Substitutions in a minibinder against a cupin domain protein

The target was a cupin type-2 domain-containing protein from the TACK group.

Target sequence: MQVSKGPDPATVASNVYTLLMENDRVRVFDVHFKPGATAKMHWHPDHLGYVLKGGKLELTMKDGTINKLEVSTGKTFFLESQTHEAVNTGKTDVHLIVTELKR

Starting binder sequence: MKKMKEVTLEFLGVDEPIVYEAENEKALELAKEIVADYNKIFKKSKAKKKKFSKLAKPLAHQAIMLADMGELSAEEIAELAEEIVKNQ

Here is the predicted structure of the unmutated complex.
Amino acid sequence: MQVSKGPDPATVASNVYTLLMENDRVRVFDVHFKPGATAKMHWHPDHLGYVLKGGKLELTMKDGTINKLEVSTGKTFFLESQTHEAVNTGKTDVHLIVTELKR
Amino acid sequence: MKKMKEVTLEFLGVDEPIVYEAENEKALELAKEIVADYNKIFKKSKAKKKKFSKLAKPLAHQAIMLADMGELSAEEIAELAEEIVKNQ
Repeated sequence: MQVSKGPDPATVASNVYTLLMENDRVRVFDVHFKPGATAKMHWHPDHLGYVLKGGKLELTMKDGTINKLEVSTGKTFFLESQTHEAVNTGKTDVHLIVTELKR
Repeated sequence: MKKMKEVTLEFLGVDEPIVYEAENEKALELAKEIVADYNKIFKKSKAKKKKFSKLAKPLAHQAIMLADMGELSAEEIAELAEEIVKNQ
């Protein structure tokens, strides 16, 4: 059983995160950032993304570290568990499918 | 120079083949098994084939990465696709 270690994006960032499916192994989200949209500080377990529409995201980590990311359409990535705020700093939509792993 | 091996994966309900590249032969073989298992489940899902294709490409790419990492079986990934179609 996975124990949550911070705010749930389905609750605190529902303007960006829409839960598509959940079972005992994963949660799958539609993640849609309009330009300037902010997903407030939230926690993920280990998770993957597939980029439907790329762009520029800025992650602010729980410790204040800022990571500037450019995500490319058609790419898949894996990130370890982390707590961050995310902002679309670009001028176009950013759209992803995110899968959180319950492990 | 970095040597990459390539397999073309044809998921039923996905408009274009997915090219999967890896250096690891075991990952390529697992990717083929994922396609076979996905297609088996897709054939059973008669009424929802177009809904499968909405998310098939994202899930396929994630499934291949998860399989390469040793996290999920192709059957579990196909179950995820089926659940997503049900919630459309």

All structures and changes in binding reported here were predicted by computation, and none was measured.

The first mutant, Met65→Ile with Asn87→Met, was expected to weaken binding. In the starting binder, Met65 on helix 2 lay against target Leu48, Thr76, Phe77 and Phe78, while Asn87 on helix 3 grazed target Leu20 and Met21. The mutant could not be placed reliably on the target. Branched isoleucine may have lacked methionine's reach, though either substitution could have been responsible. The starting design remained the incumbent.

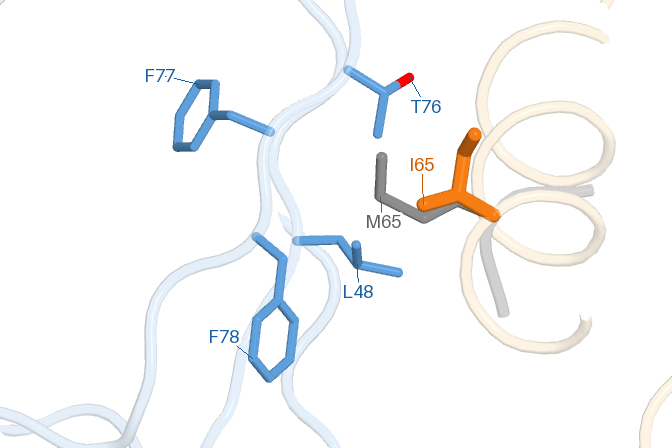
Met65→Ile beside target Leu48, Thr76, Phe77 and Phe78, with the old side chain gray, the new one orange and target residues blue. Each close-up shows one of several predicted models, with close polar atoms joined by dashes; the text counts only contacts that most of the models share.

Predicted binding by the Ala63→Gly, Leu80→Ile mutant surpassed that of the incumbent. Binder position 63, on helix 2, had no lasting target contact in either form. On helix 3, Ile80 met target Met21 and Val26 just as leucine had. Its shape perhaps suited this hydrophobic patch better, but the contacts did not explain the gain. Both substitutions were carried forward.

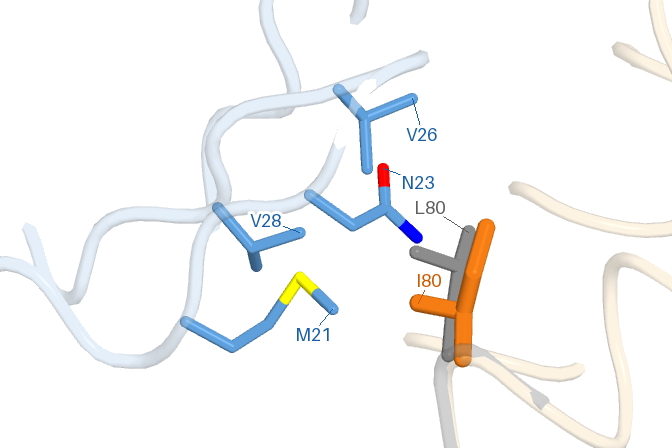
Leu80→Ile near target Met21, Asn23, Val26 and Val28.

With Met65→Phe and Glu83→His, computed affinity diminished versus the incumbent. Binder Phe65 kept target Leu48 and Thr76 but lost Phe77, suggesting that a rigid ring followed this surface less well than a flexible chain. His83 on helix 3 touched target Met21, as glutamate had. Although binder His61 gained a hydrogen bond to target Thr76, the pair was dropped.

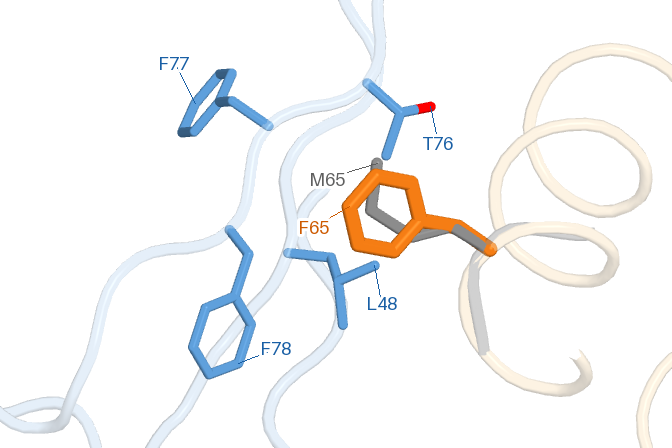
Met65→Phe with target Leu48, Thr76, Phe77 and Phe78.

According to the prediction, the Pro58→Leu, Glu76→Gln mutant bound worse than the incumbent. Pro58 on binder helix 2 had rested on target Tyr50, Leu52 and Ile97, of which leucine kept only Ile97. Glu76 on helix 3 had formed a salt bridge with target Arg25, which neutral glutamine hardly reached. Binder Ile84 also left target Val28. These losses apparently outweighed a new salt bridge from binder Lys54 to target Asp30, and neither substitution was kept.

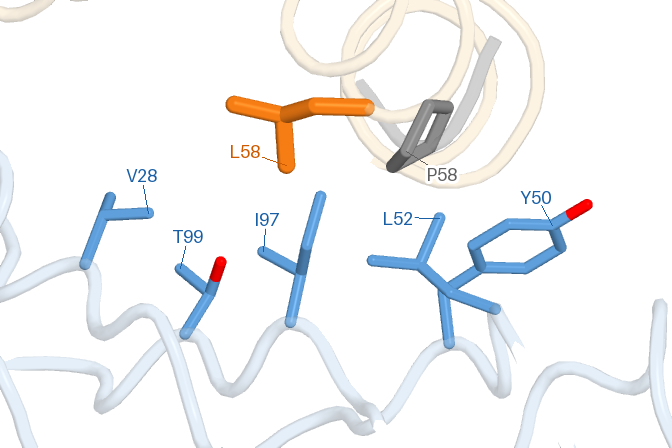
Pro58→Leu among target Tyr50, Leu52 and Ile97.

The Leu12→Pro, Ile84→Leu mutant formed a tighter modelled complex than the incumbent. Binder Leu84, on helix 3, kept target Met21 and exchanged Val28 for Leu20, shifting its hydrophobic contact. Position 12 lay in a binder loop with no steady hold on the target, so any help from proline, such as stiffening that loop, was presumably indirect. This mutant became the incumbent.

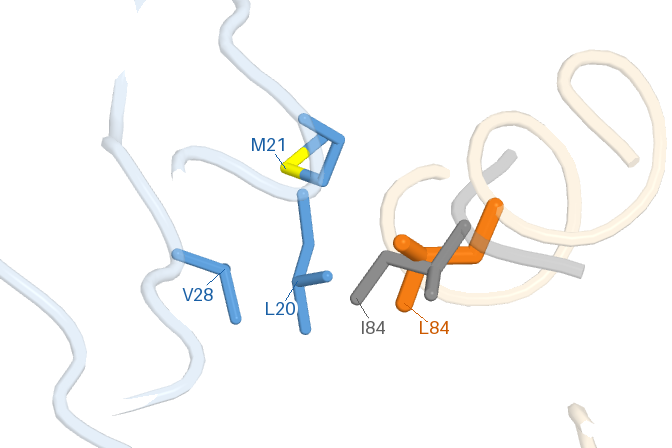
Ile84→Leu beside target Leu20, Met21 and Val28.

Met65→His with Glu76→Tyr was expected to weaken binding. Binder His65 still met target Leu48 and Thr76, but with a more polar side chain, and Tyr76 leaned on target Arg25 without the former salt bridge. Binder Glu79 paired with that arginine instead and Glu83 bonded to target Asn23, while binder Pro58 and Glu71 lost contacts. The new polar links seemed insufficient compensation, and the incumbent stayed.

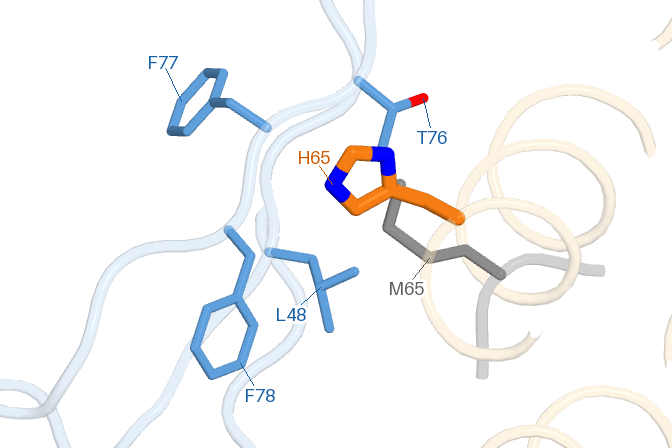
Met65→His against target Leu48, Thr76, Phe77 and Phe78.

Computed binding by the Phe52→Lys, Gln62→Ala mutant trailed far behind the incumbent's. Gln62 on binder helix 2 had packed against target Leu48 and Tyr50 while hydrogen bonding to Thr99 and the backbone of Ile97. Alanine's methyl group could supply neither bond, a plausible reason why no dependable bound arrangement emerged. Phe52, on the same helix, had no stable target contact, but a charge there might have disturbed the binder itself. Both substitutions were discarded.

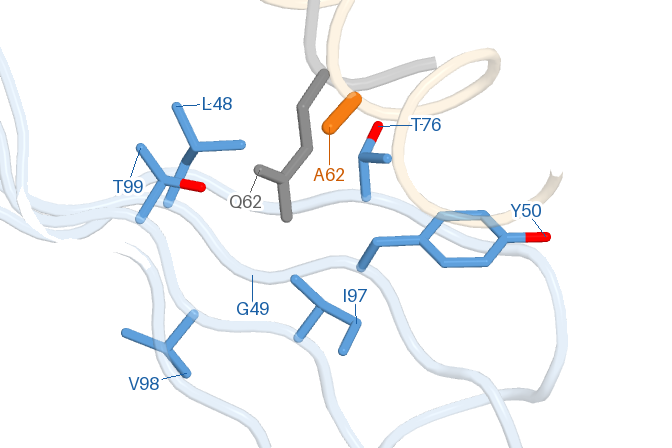
Gln62→Ala with target Leu48, Tyr50, Ile97 and Thr99.

For Ile18→Leu with Ala74→Lys, predicted affinity improved over the incumbent. Neither binder position, on strand 2 and helix 3 respectively, held a steady target contact before or after. Elsewhere, binder His61 gained packing and a hydrogen bond with target Thr76, while Pro58 lost target Leu52 and Met65 lost target Leu48. Helix 2 may have settled differently, but the contacts gave no direct explanation. Both substitutions entered the incumbent.

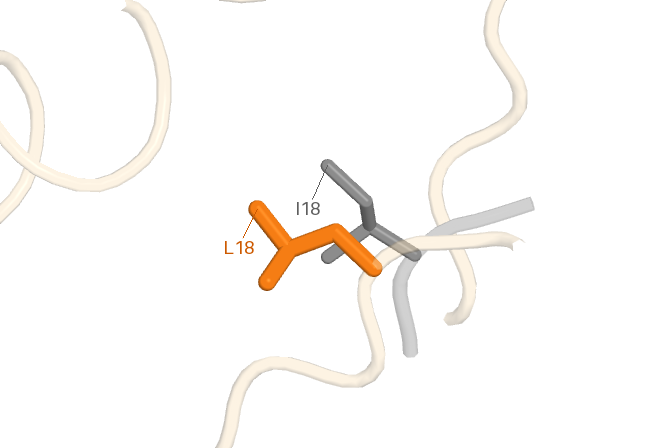
Ile18→Leu, with no target residue near enough to draw.

In the prediction, the Lys57→Trp, Gln62→Tyr mutant bound far worse than the incumbent. Trp57 on binder helix 2 lay against target Tyr50, which lysine had only brushed. Binder Tyr62 touched target Leu48, Thr76 and Thr99 and still hydrogen bonded to Thr99, but lost Tyr50 and the Ile97 backbone bond. Binder Leu55 also left target Ile97. A hydroxyl on a bulky ring probably could not replace glutamine's amide, with its separate donor and acceptor. The pair was rejected.

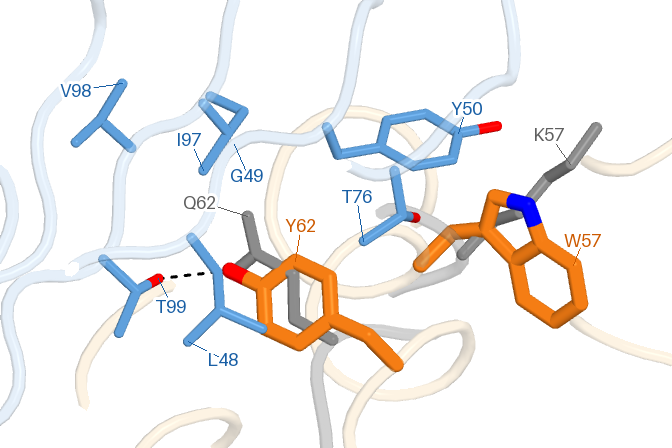
Gln62→Tyr and Lys57→Trp near target Leu48, Tyr50, Thr76, Ile97 and Thr99.

The modelled complex of the Gln62→Val, Glu71→Tyr mutant was less tight than the incumbent's. Binder Val62 retained only target Leu48, without either hydrogen bond. Glu71, in a binder loop, had made a salt bridge to target Arg103, a backbone hydrogen bond with Arg25 and contact with Leu101. Tyrosine kept target Leu101, added Phe78, and formed a hydrogen bond to Asp46 and a backbone one with Arg103. These gains apparently did not repay the lost polar interactions, and the incumbent stood.

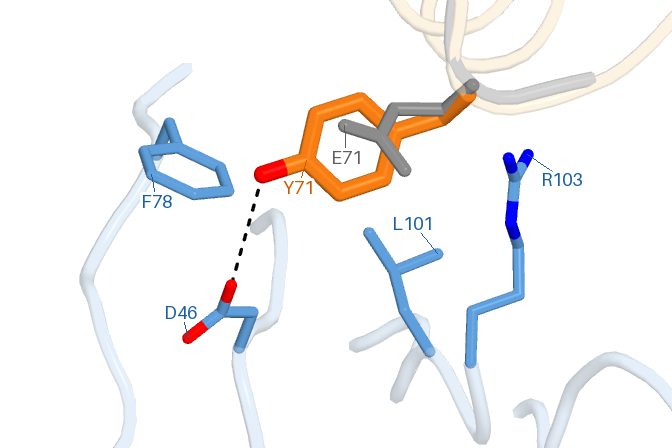
Glu71→Tyr among target Asp46, Phe78, Leu101 and Arg103.

Lys57→Phe with Glu83→Gln was predicted to reduce binding. Binder Phe57 made fuller contact with target Tyr50, and Gln83 kept target Met21 and Asn23 while adding a hydrogen bond to the latter. The added contacts left the decline unexplained, although each substitution also removed a charge. Neither was retained.

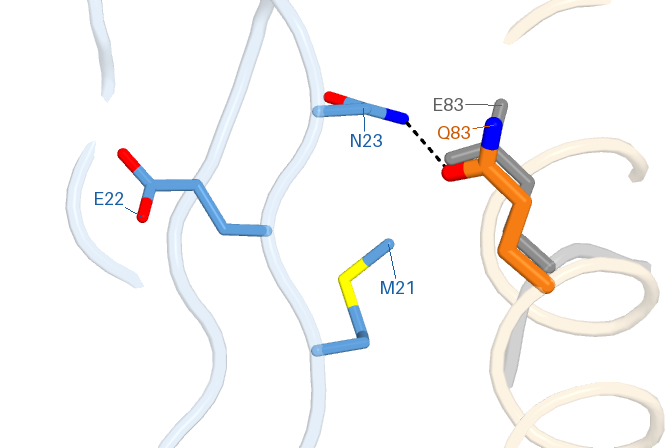
Glu83→Gln beside target Met21, Glu22 and Asn23.

Predicted binding by the Phe52→Val, Glu83→Asp mutant resembled that of the incumbent. Binder Val52 gave up a marginal touch on target Leu20. The shorter Asp83 kept its charge and its contact with target Met21, and hydrogen bonded to Asn23 instead of packing against it. Both changes seemed tolerated, but the incumbent was unchanged.

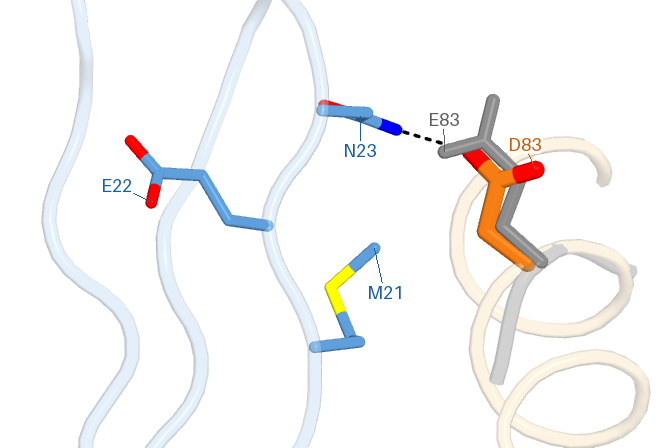
Glu83→Asp beside target Met21, Glu22 and Asn23.

With Ile80→Leu and Leu84→Ile, computed affinity fell far below the incumbent's. This pair restored the starting residues at two positions on binder helix 3. Leu80 still met target Met21 and Val26, whereas Ile84 kept target Met21 but lost Leu20, which binder Leu55 picked up. The drop suggested that side-chain branching here had contributed to the earlier gains, without showing which position mattered more. Ile80 and Leu84 stayed.

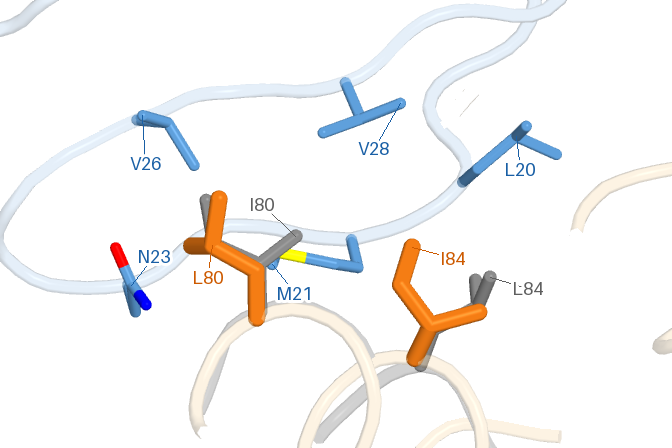
Ile80→Leu and Leu84→Ile with target Leu20, Met21, Val26 and Val28.

According to the prediction, the Pro58→Ile, Leu66→Trp mutant bound about as well as the incumbent. Leu66 on binder helix 2 had touched target Leu48 and Leu101, and tryptophan extended this to His47, Phe78 and Thr99. Binder Ile58 added target Leu52. However, binder His61 and Gln62 both lost target Tyr50, and His61 lost its bond to target Thr76, so the extra bulk perhaps cost as much as it offered. The pair was not adopted.

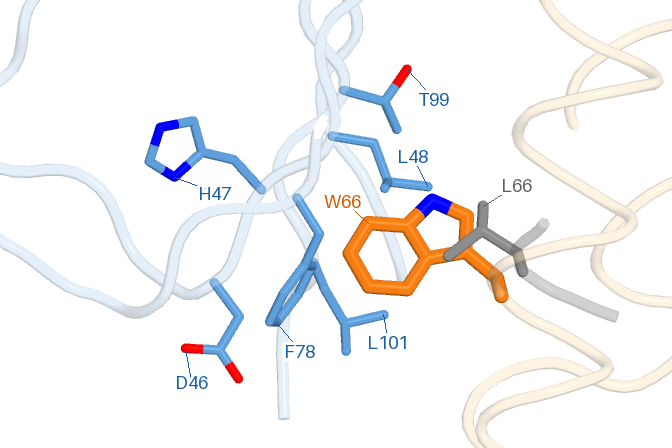
Leu66→Trp among target His47, Leu48, Phe78, Thr99 and Leu101.

The complex with the Leu55→Val, Met65→Ser mutant was predicted to be far weaker than the incumbent's. On binder helix 2, Leu55 had covered target Ile97 and Met65 had rested on target Thr76. Both substitutions shortened a side chain, and serine added polarity. Lost hydrophobic packing was a likely cause, but the mutant's placement was too uncertain to read contacts from. It was set aside.

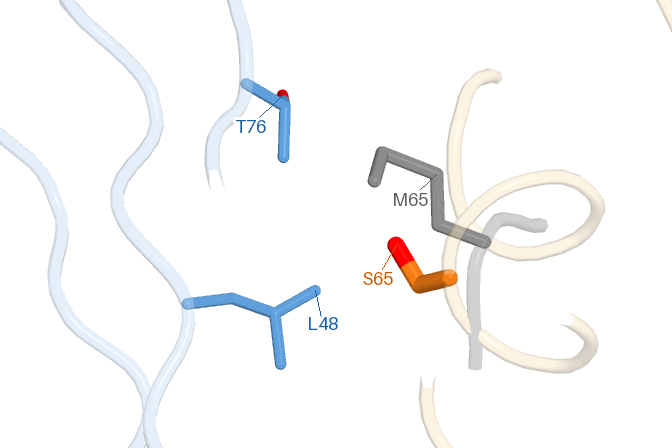
Met65→Ser, overlaid on the earlier design's pose, near target Leu48 and Thr76.

Pro58→Ala with Met69→Trp was expected to leave binding roughly as it was. Binder Ala58 preserved contact with target Tyr50 and Ile97, suggesting that proline's ring was dispensable. Farther along helix 2, Trp69 kept target Phe78 and added Leu48, while binder His61 stopped packing against target Thr76. With no clear net benefit, the incumbent remained.

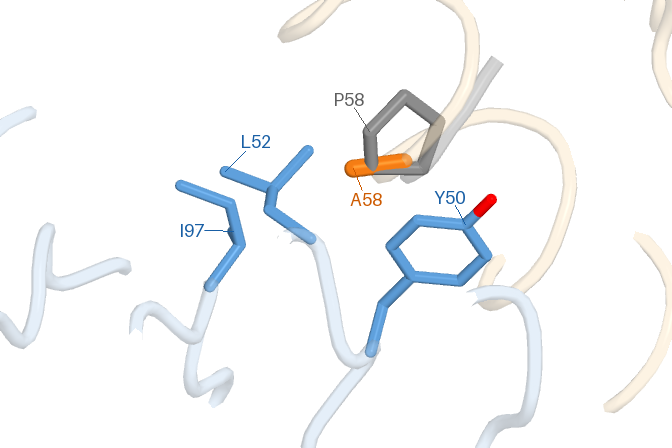
Pro58→Ala beside target Tyr50, Leu52 and Ile97.

Modelled binding by the Ile41→Phe, Lys57→Tyr mutant fell far short of the incumbent's. Binder Tyr57 settled against target Tyr50, like the earlier aromatic residues there, and position 41 on helix 1 had no persistent target contact either way. The contacts did not account for the loss. Phenylalanine may have crowded the binder's fold, or the lysine's charge may have mattered. Neither substitution was kept.

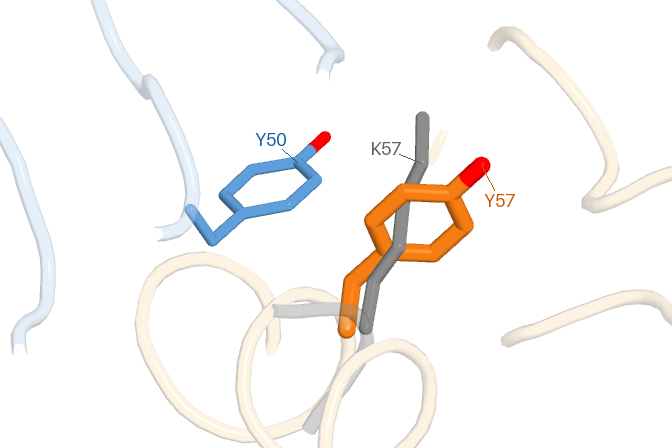
Lys57→Tyr next to target Tyr50.

For Gln62→Trp with Ile80→Phe, predicted affinity diminished greatly versus the incumbent. Large rings replaced both the binder's amide that bonded to target Ile97 and Thr99 and its compact side chain on target Met21 and Val26. No trustworthy binding geometry resulted, so crowding at either site remained an inference. The mutant was dropped.

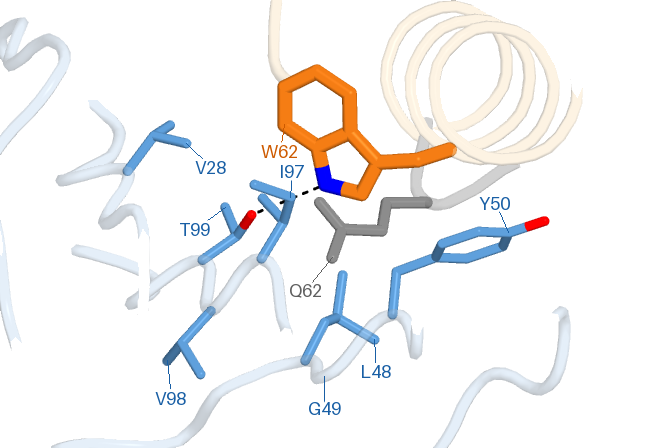
Gln62→Trp with target Leu48, Tyr50, Ile97 and Thr99.

The best design carried Leu12→Pro, Ile18→Leu, Ala63→Gly, Ala74→Lys, Leu80→Ile and Ile84→Leu. It was predicted to bind far better than the start, with a confidently modelled interface.

Final binder sequence: MKKMKEVTLEFPGVDEPLVYEAENEKALELAKEIVADYNKIFKKSKAKKKKFSKLAKPLAHQGIMLADMGELSKEEIAEIAEELVKNQ

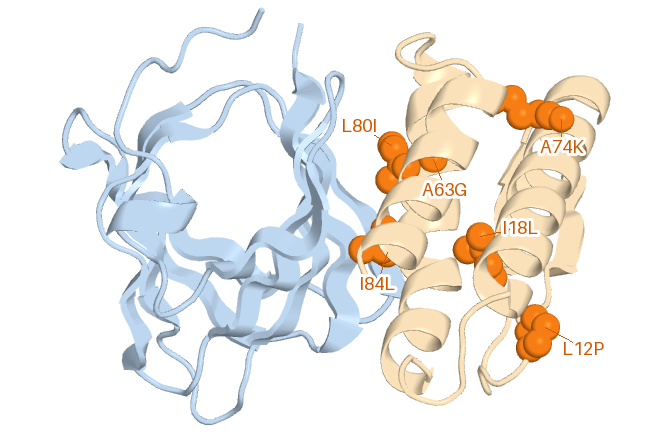
The whole final complex, with the target pale blue, the binder pale orange and side chains that differ from the start as orange spheres.

The predictions favored two binder helices laid across the target's largely hydrophobic strands. On helix 2, they favored glutamine at 62, bonding to target Thr99 and the Ile97 backbone, with His61 and flexible Met65 at target Thr76. Nonpolar side chains at binder 55, 58, 66 and 69 covered target Ile97, Tyr50, Leu48, Leu101 and Phe78. Position 58 appeared to tolerate alanine or isoleucine, and tryptophan at 66 or 69 brought no evident gain. On helix 3, the preferred pairing was Ile80 with Leu84 over target Leu20, Met21 and Val26, with an acidic residue at binder 83. Binder Glu71 and Glu76 complemented target Arg103 and Arg25.

The predictions argued against replacing binder Gln62 or Met65, removing those acidic charges, placing aromatics at 57, or restoring Leu80 and Ile84 together. Because substitutions came in pairs, each single-position preference remained an inference. Overall, predicted binding appeared to depend more on matching shape and polar partners than on adding contacts.